# Recognition of a Sphingomonas antitoxin by a minibinder

The target is an antitoxin from Sphingomonas, or possibly one domain of it.

Target sequence: MQSISISEARANMKALVDRVVADKAPVAITRQKGEGAVLISESEWASIEETLYLLQSPANARELLASIAELDAGKGSERDLIEP

The site follows a largely helical stretch from target E44 to R62, including the hydrophobic I48, L52, L54, L55 and P58. Beside it lies a patch formed by M1, A25, P26, V38 and I40. The 93-residue binder meets this surface with helices 1 and 4.

Starting binder: SNNGFMASGNPFASKIMEQALTLYAESLKKEGFSSKEVKEIISDIEEEVEISENPEEFEKAIKKIAKKYGLEDNEAIYALPELFEKLYALFNQ

A model of the two together, with the target as the first chain:
């Protein structure tokens, strides 16, 4: 994972966020003292959370997989998971 | 401790995988597995997390573990190699 100092992150925040979103590649933000942070896109974090949801039970996994299959079968060309 | 992605990789990836194993262990308990069975299954998975160098190795290892414990129809176990692949793609740069 690439890292950048907090000073450089502050100076280039817009470009850094745009890069993280476009590249789907997180960046560690480091400090001289204390714990740093990780900058990750919303979509990559949501993808991780979805996978963690599947691990919580086989029923969660079956329900999600069945919903994906229904969308594929029902629409054919229109495709994304349903988002209210 | 070795050349595995999680063992020598990003500590954030390691922490997310640890959370995943905690969630999966709880899911196995809800399925009725004994504490002994859960411990054995999770211990085998933890070993493969430590030594696997890439997502393909980890997926093969999980398929072997699923067969060993009769978990081939447990859909949740296959989310582990999916998570490993996502973490590998994100943090192996």
């Amino acid at each position: 994972m690439q890292s950048i100092s907090i000073s450089e992150a502050r100076a280039n925040m817009k470009a850094l966020v745009d890069r993280v979103v476009a590249d789907k590649a997180p960046v560690a933000i480091t400090r001289q003292k204390g714990e740093g942070a990780v900058l990750i896109s919303e979509s990559e974090w949501a993808s991780i959370e979805e996978t963690l949801y599947l691990l919580q039970s086989p029923a969660n996994a079956r329900e999600l997989l069945a919903s994906i299959a229904e969308l594929d079968a029902g629409k054919g060309s229109e495709r994304d998971l349903i988002e209210p | 401790s070795n050349n595995g992605f999680m063992a020598s990789g990003n500590p954030f990836a390691s922490k997310i995988m640890e959370q995943a194993l905690t969630l999966y262990a709880e899911s196995l308990k809800k399925e009725g597995f004994s504490s002994k069975e859960v411990k054995e299954i999770i211990s085998d998975i933890e070993e493969e997390v430590e030594i696997s160098e890439n997502p393909e190795e980890f997926e093969k290892a999980i398929k072997k573990i699923a067969k060993k414990y009769g978990l081939e129809d447990n859909e949740a176990i296959y989310a582990l190699p999916e998570l490993f692949e996502k973490l590998y793609a994100l943090f192996n740069q």

All structures and effects here come from computational prediction, and real binding may differ. Each variant is compared with the template, the best design up to that point. Changed residues belong to the binder, and the residues they touch belong to the target.

## The surface around target L55

The first variant combines I16->M, L23->I and A79->E. In the template, I16 rests on target I48, L23 on L52 and Q56, and A79 on L54 and L55. Predicted affinity falls. M16 moves to W45 and I23 adds L55, but E79 keeps only L54, while binder Y24 and E82 lose their contacts. A carboxylate beside leucines is a plausible liability, though the changes cannot be separated.

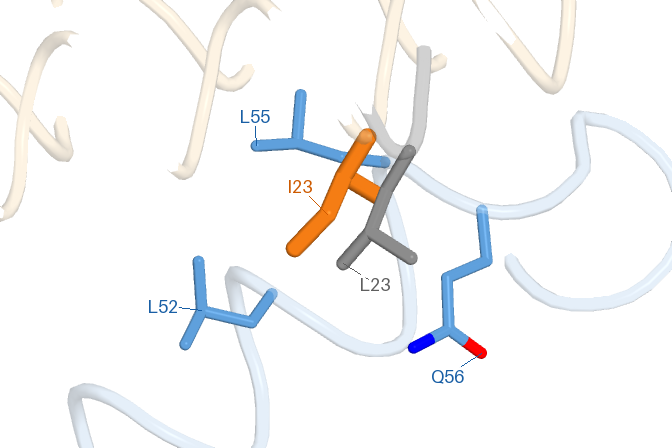
L23->I near target L52, L55 and Q56, with the old side chain gray, the new one orange and target residues blue. Dashes in these pictures mark polar contacts in a single prediction; a bond that most other predictions lack is treated as absent in the text.

E31->L and L80->Q replace residues that lie against target P58 and L55, respectively. Predicted affinity drops sharply, and no reliable binding mode emerges. Putting a polar amide against L55 may be the greater cost.

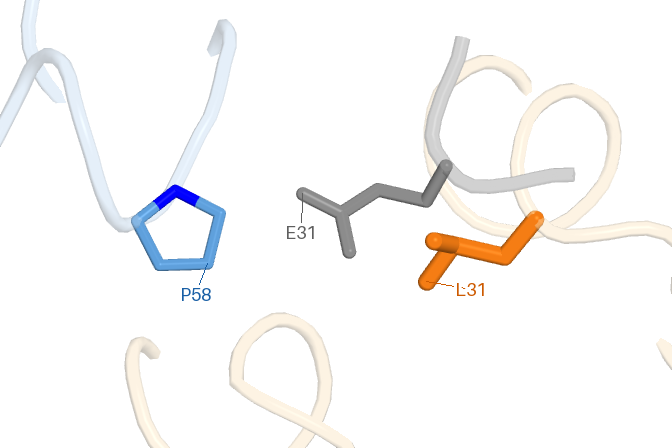
E31->L beside target P58.

Next come N10->V, Y24->N and E82->N. N10 has no steady partner, Y24 touches target L55, and E82 touches T51. The combination is predicted to destabilize the complex. None of the new residues holds a contact, and the binder's packing on M1, L54 and Q56 also thins. Asparagine is probably too short and polar to cover L55.

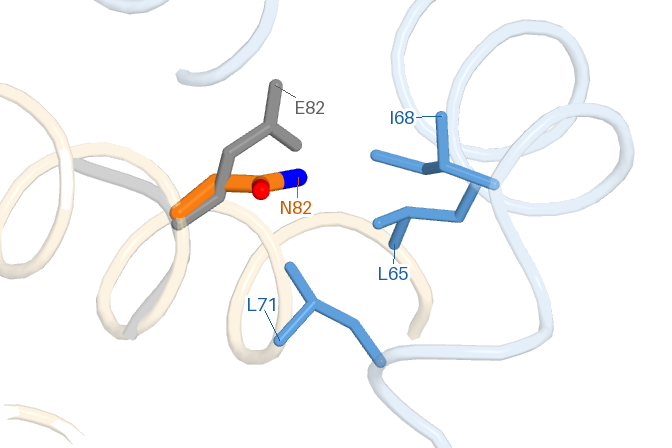
E82->N, with the old binder laid onto the new pose and target L65, I68 and L71 drawn.

A79->L and L80->P alter neighbors in helix 4 that both touch target L55, with A79 also reaching L54. Predicted affinity is much lower, and the binder has no dependable placement. Proline lacks the amide hydrogen that helical bonding requires, making it the likelier culprit.

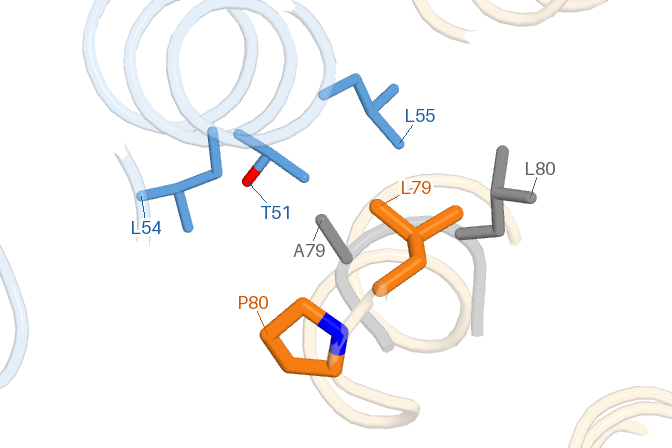
A79->L and L80->P, laid onto the earlier design's pose, with target T51, L54 and L55.

A20->Q and S27->Y enlarge two small residues of helix 1. A20 grazes target L52 and L55, and S27 sits against Q56. The pair is predicted to destabilize the complex severely. With no trustworthy pose to inspect, crowding between the helices is only an inference.

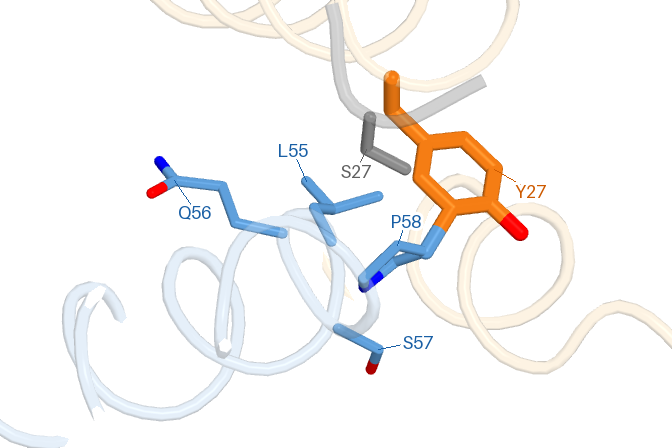
S27->Y among target L55, Q56, S57 and P58.

## The polar contacts and the margins

Another variant joins A20->I, K86->N and Q93->M. A20 lies just within reach of target L52 and L55, K86 hydrogen-bonds to S47 and T51, and Q93 makes a backbone hydrogen bond with M1. Predicted affinity falls steeply, leaving the pose unresolved. Bulk at position 20 is again suspect, and asparagine may be too short to replace the bonds of lysine.

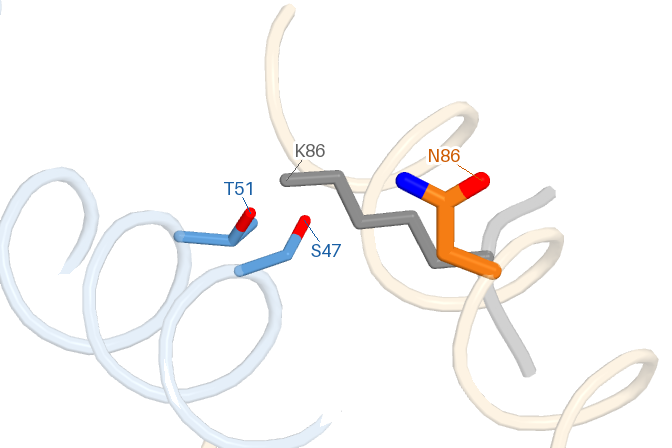
K86->N, laid onto the earlier design's pose, with target S47 and T51.

E31->A, A76->E and K86->R affect residues touching target P58, the L55–P58 pair, and the S47–T51 pair, respectively. Here too, predicted affinity is far lower and no convincing complex forms. E76 would bring charge to a nonpolar spot, although the other changes may contribute.

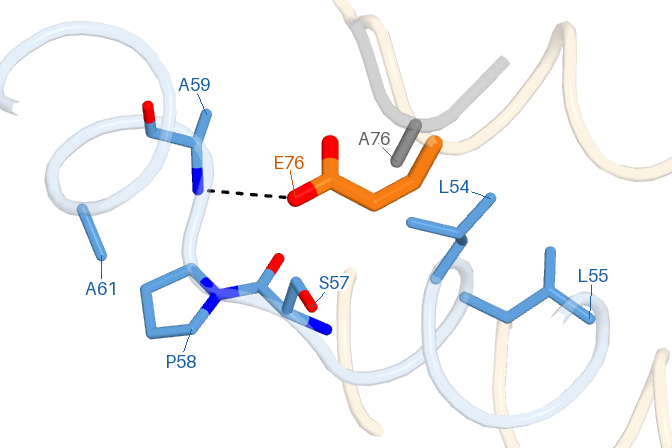
A76->E with target L54, L55, S57, P58, A59 and A61.

Of L23->N, E26->K and K63->R, only the first replaces a steady contact, that of L23 with target L52 and Q56. Predicted affinity is lower. N23 hydrogen-bonds to the L52 backbone and touches L55 and Q56, but binder A76 loses L55 and E82 loses T51. As K26 and R63 make no lasting contact, the new bond seems a poor exchange for leucine packing.

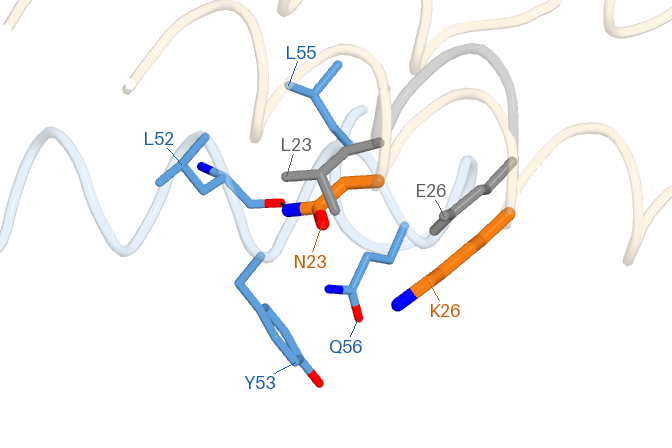
L23->N and E26->K with target L52, Y53, L55 and Q56.

In helix 4, E75->D, A76->Y and L83->A change residues that meet target R62, the L55–P58 pair, and T51, respectively. The predicted affinity declines. D75 only brushes R62 and L65, Y76 retains P58 alone, and A83 scarcely reaches T51. The shortened side chains probably lose reach, while tyrosine may be too large to fit beside L55.

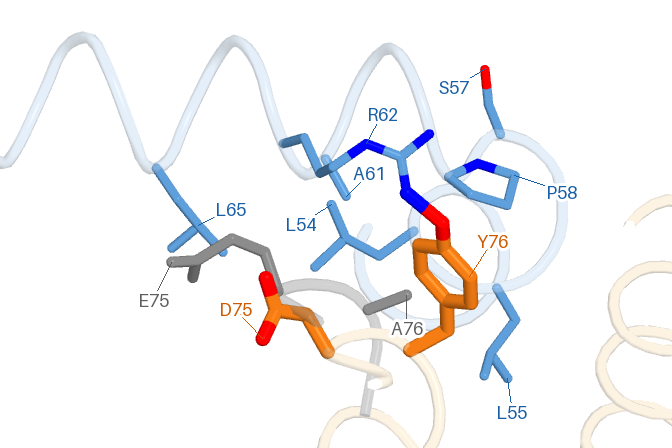
A76->Y and E75->D with target L54, L55, S57, P58, A61, R62 and L65.

## From target T51 to the amino terminus

L83->V, F91->A and Q93->K come together. L83 touches target T51, F91 covers M1 and P26, and Q93 bonds to the M1 backbone. Predicted affinity is essentially unchanged. V83 packs against T51 and L52, and A91 takes over the backbone bond to M1. K93 touches A25, bonds to the K24 backbone and forms a salt bridge with E44. These gains may offset the missing ring and the contacts lost by binder E75 and E82.

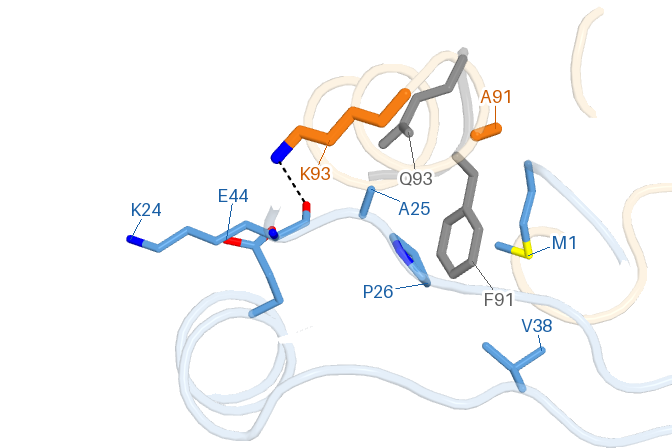
Q93->K and F91->A with target M1, K24, A25, P26, V38 and E44.

Y24->L and F91->I remove the rings that rest on target L55 and on M1 and P26, respectively. Predicted affinity holds about level. L24 touches L55 lightly, I91 bonds to M1 through its backbone, and binder F12 gains W45. Neither ring appears essential when an aliphatic residue replaces it.

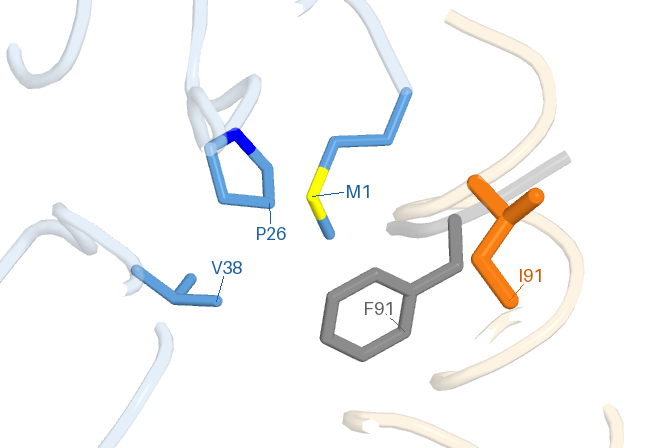
F91->I with target M1, P26 and V38.

E31->D, A76->V and L90->I are modest substitutions. E31 touches target P58, A76 touches L55 and P58, and L90 spans P26, E44 and I48. There is little difference in predicted affinity. D31 nearly loses P58, but V76 and I90 keep the partners of their predecessors, suggesting that similar nonpolar shapes serve equally well.

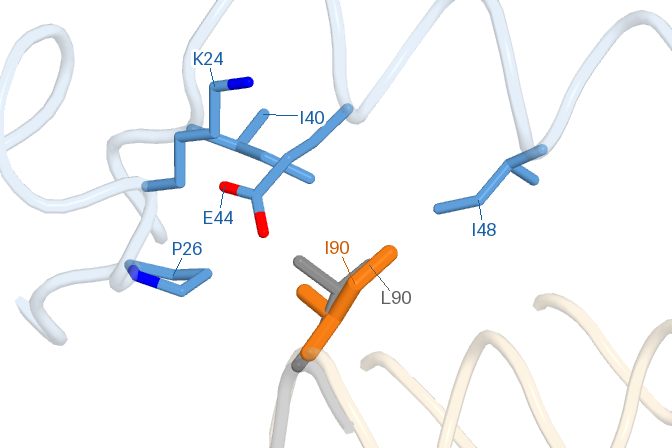
L90->I with target K24, P26, I40, E44 and I48.

With F12->L, E82->L and L87->E, the outgoing residues touch target M1 and V38, T51, and, faintly, I48, respectively. Predicted affinity stays about the same. L12 keeps only V38, L82 still meets T51, and E87 has no regular partner. Position 82 apparently needs no charge to cover T51, and position 87 seems peripheral.

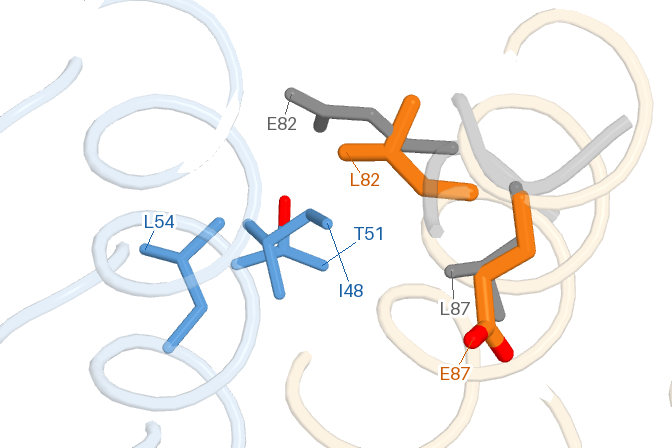
E82->L and L87->E with target I48, T51 and L54.

## The patch around target P26 and the ends of the site

F12->W, A79->L and F91->I replace residues lying on target M1 and V38, L54 and L55, and M1 and P26, respectively. Predicted affinity rises, and this variant becomes the template. W12 keeps M1 and V38 while extending to I40 and I48, L79 retains both leucines, and I91 bonds to the M1 backbone. Some helix 4 contacts with S47, T51 and L55 disappear. Since I91 also appeared in a neutral variant, broader hydrophobic coverage by W12 or L79 is the likelier source of the gain.

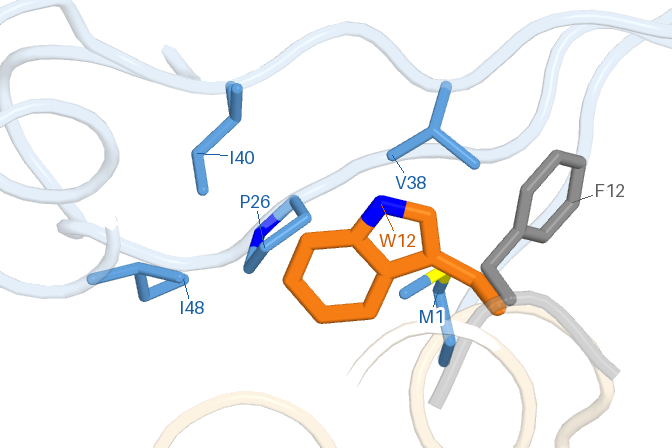
F12->W with target M1, P26, V38, I40 and I48.

On this template, A20->G and L90->Y change a residue that skims target L52 and L55 and one that touches P26 and E44. The pair is predicted to stabilize the complex, and both are carried forward. Y90 packs against P26, E44 and I48 and hydrogen-bonds to E44, plausibly suiting a nonpolar patch with an acidic edge. G20 still makes only slight contact but may let the helices approach more closely. Binder K30 gains a bond to the Q56 backbone, while K86 loses its bond to T51.

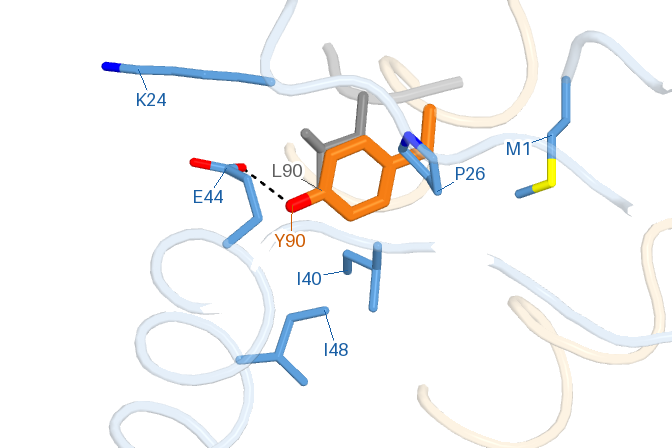
L90->Y with target M1, K24, P26, I40, E44 and I48.

P11->K, E31->M and Q93->M follow. P11 has no steady contact, E31 touches target P58 and now forms a salt bridge with R62, and Q93 grazes M1, Q2 and A25. Predicted affinity is higher, and the template takes on all three. M31 keeps P58 without the salt bridge, and M93 settles on A25. Flexible nonpolar chains may suit these margins. K11 remains out of contact, so the interface does not explain any part it plays.

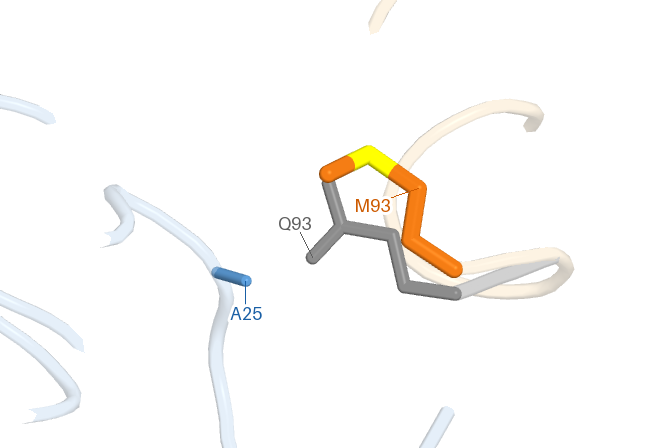
Q93->M beside target A25.

L23->I and Y90->L replace the leucine on target L52 and Q56 and the tyrosine that now covers P26, I40, E44 and I48 and bonds to E44. Predicted affinity falls markedly, and the template is retained. The pose shifts: I23 trades Q56 for L55, L90 keeps only P26 and I48, and binder K86 loses a salt bridge to E44. Losing the ring and hydroxyl is probably costly, but every variant replacing L23 also fares worse, so both changes are suspect.

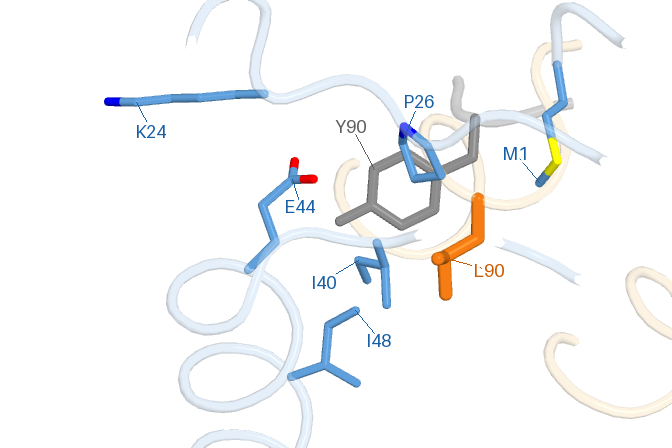
Y90->L with target M1, K24, P26, I40, E44 and I48.

## What the site asks of a binder

The best design carries P11->K, F12->W, A20->G, E31->M, A79->L, L90->Y, F91->I and Q93->M. Its interface is modelled with confidence, and its predicted affinity is far higher than that of the starting binder.

Final binder: SNNGFMASGNKWASKIMEQGLTLYAESLKKMGFSSKEVKEIISDIEEEVEISENPEEFEKAIKKIAKKYGLEDNEAIYLLPELFEKLYAYINM

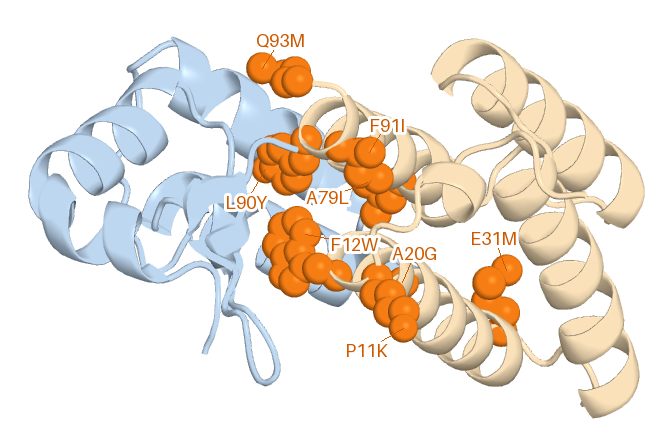
The whole final complex, with the target pale blue, the binder pale orange and side chains that differ from the start as orange spheres.

The predictions favor large aromatics over the patch around target P26 and I40: binder W12, which also reaches M1 and V38, and Y90, which covers I48 and bonds to E44. Along the target helix they favor nonpolar packing, with binder I16 on I48, L23 on L52, Y24, L79 and L80 on L55, and L83 on T51. Position 20 does best when tiny, and methionines at 31 and 93 suit target P58 and A25.

Polar contacts border this core. Binder S27 and K30 bond to the target backbone at L55 and Q56, E75 pairs with R62, K86 pairs with E44, and position 91 bonds to M1 through its backbone, which needs no ring.

Because the changes come in groups, individual assignments remain inferences. Taken together, the predictions disfavor bulk at binder positions 20 and 27, charged or amide side chains facing target L54 and L55, proline within helix 4, and replacement of binder L23 or K86.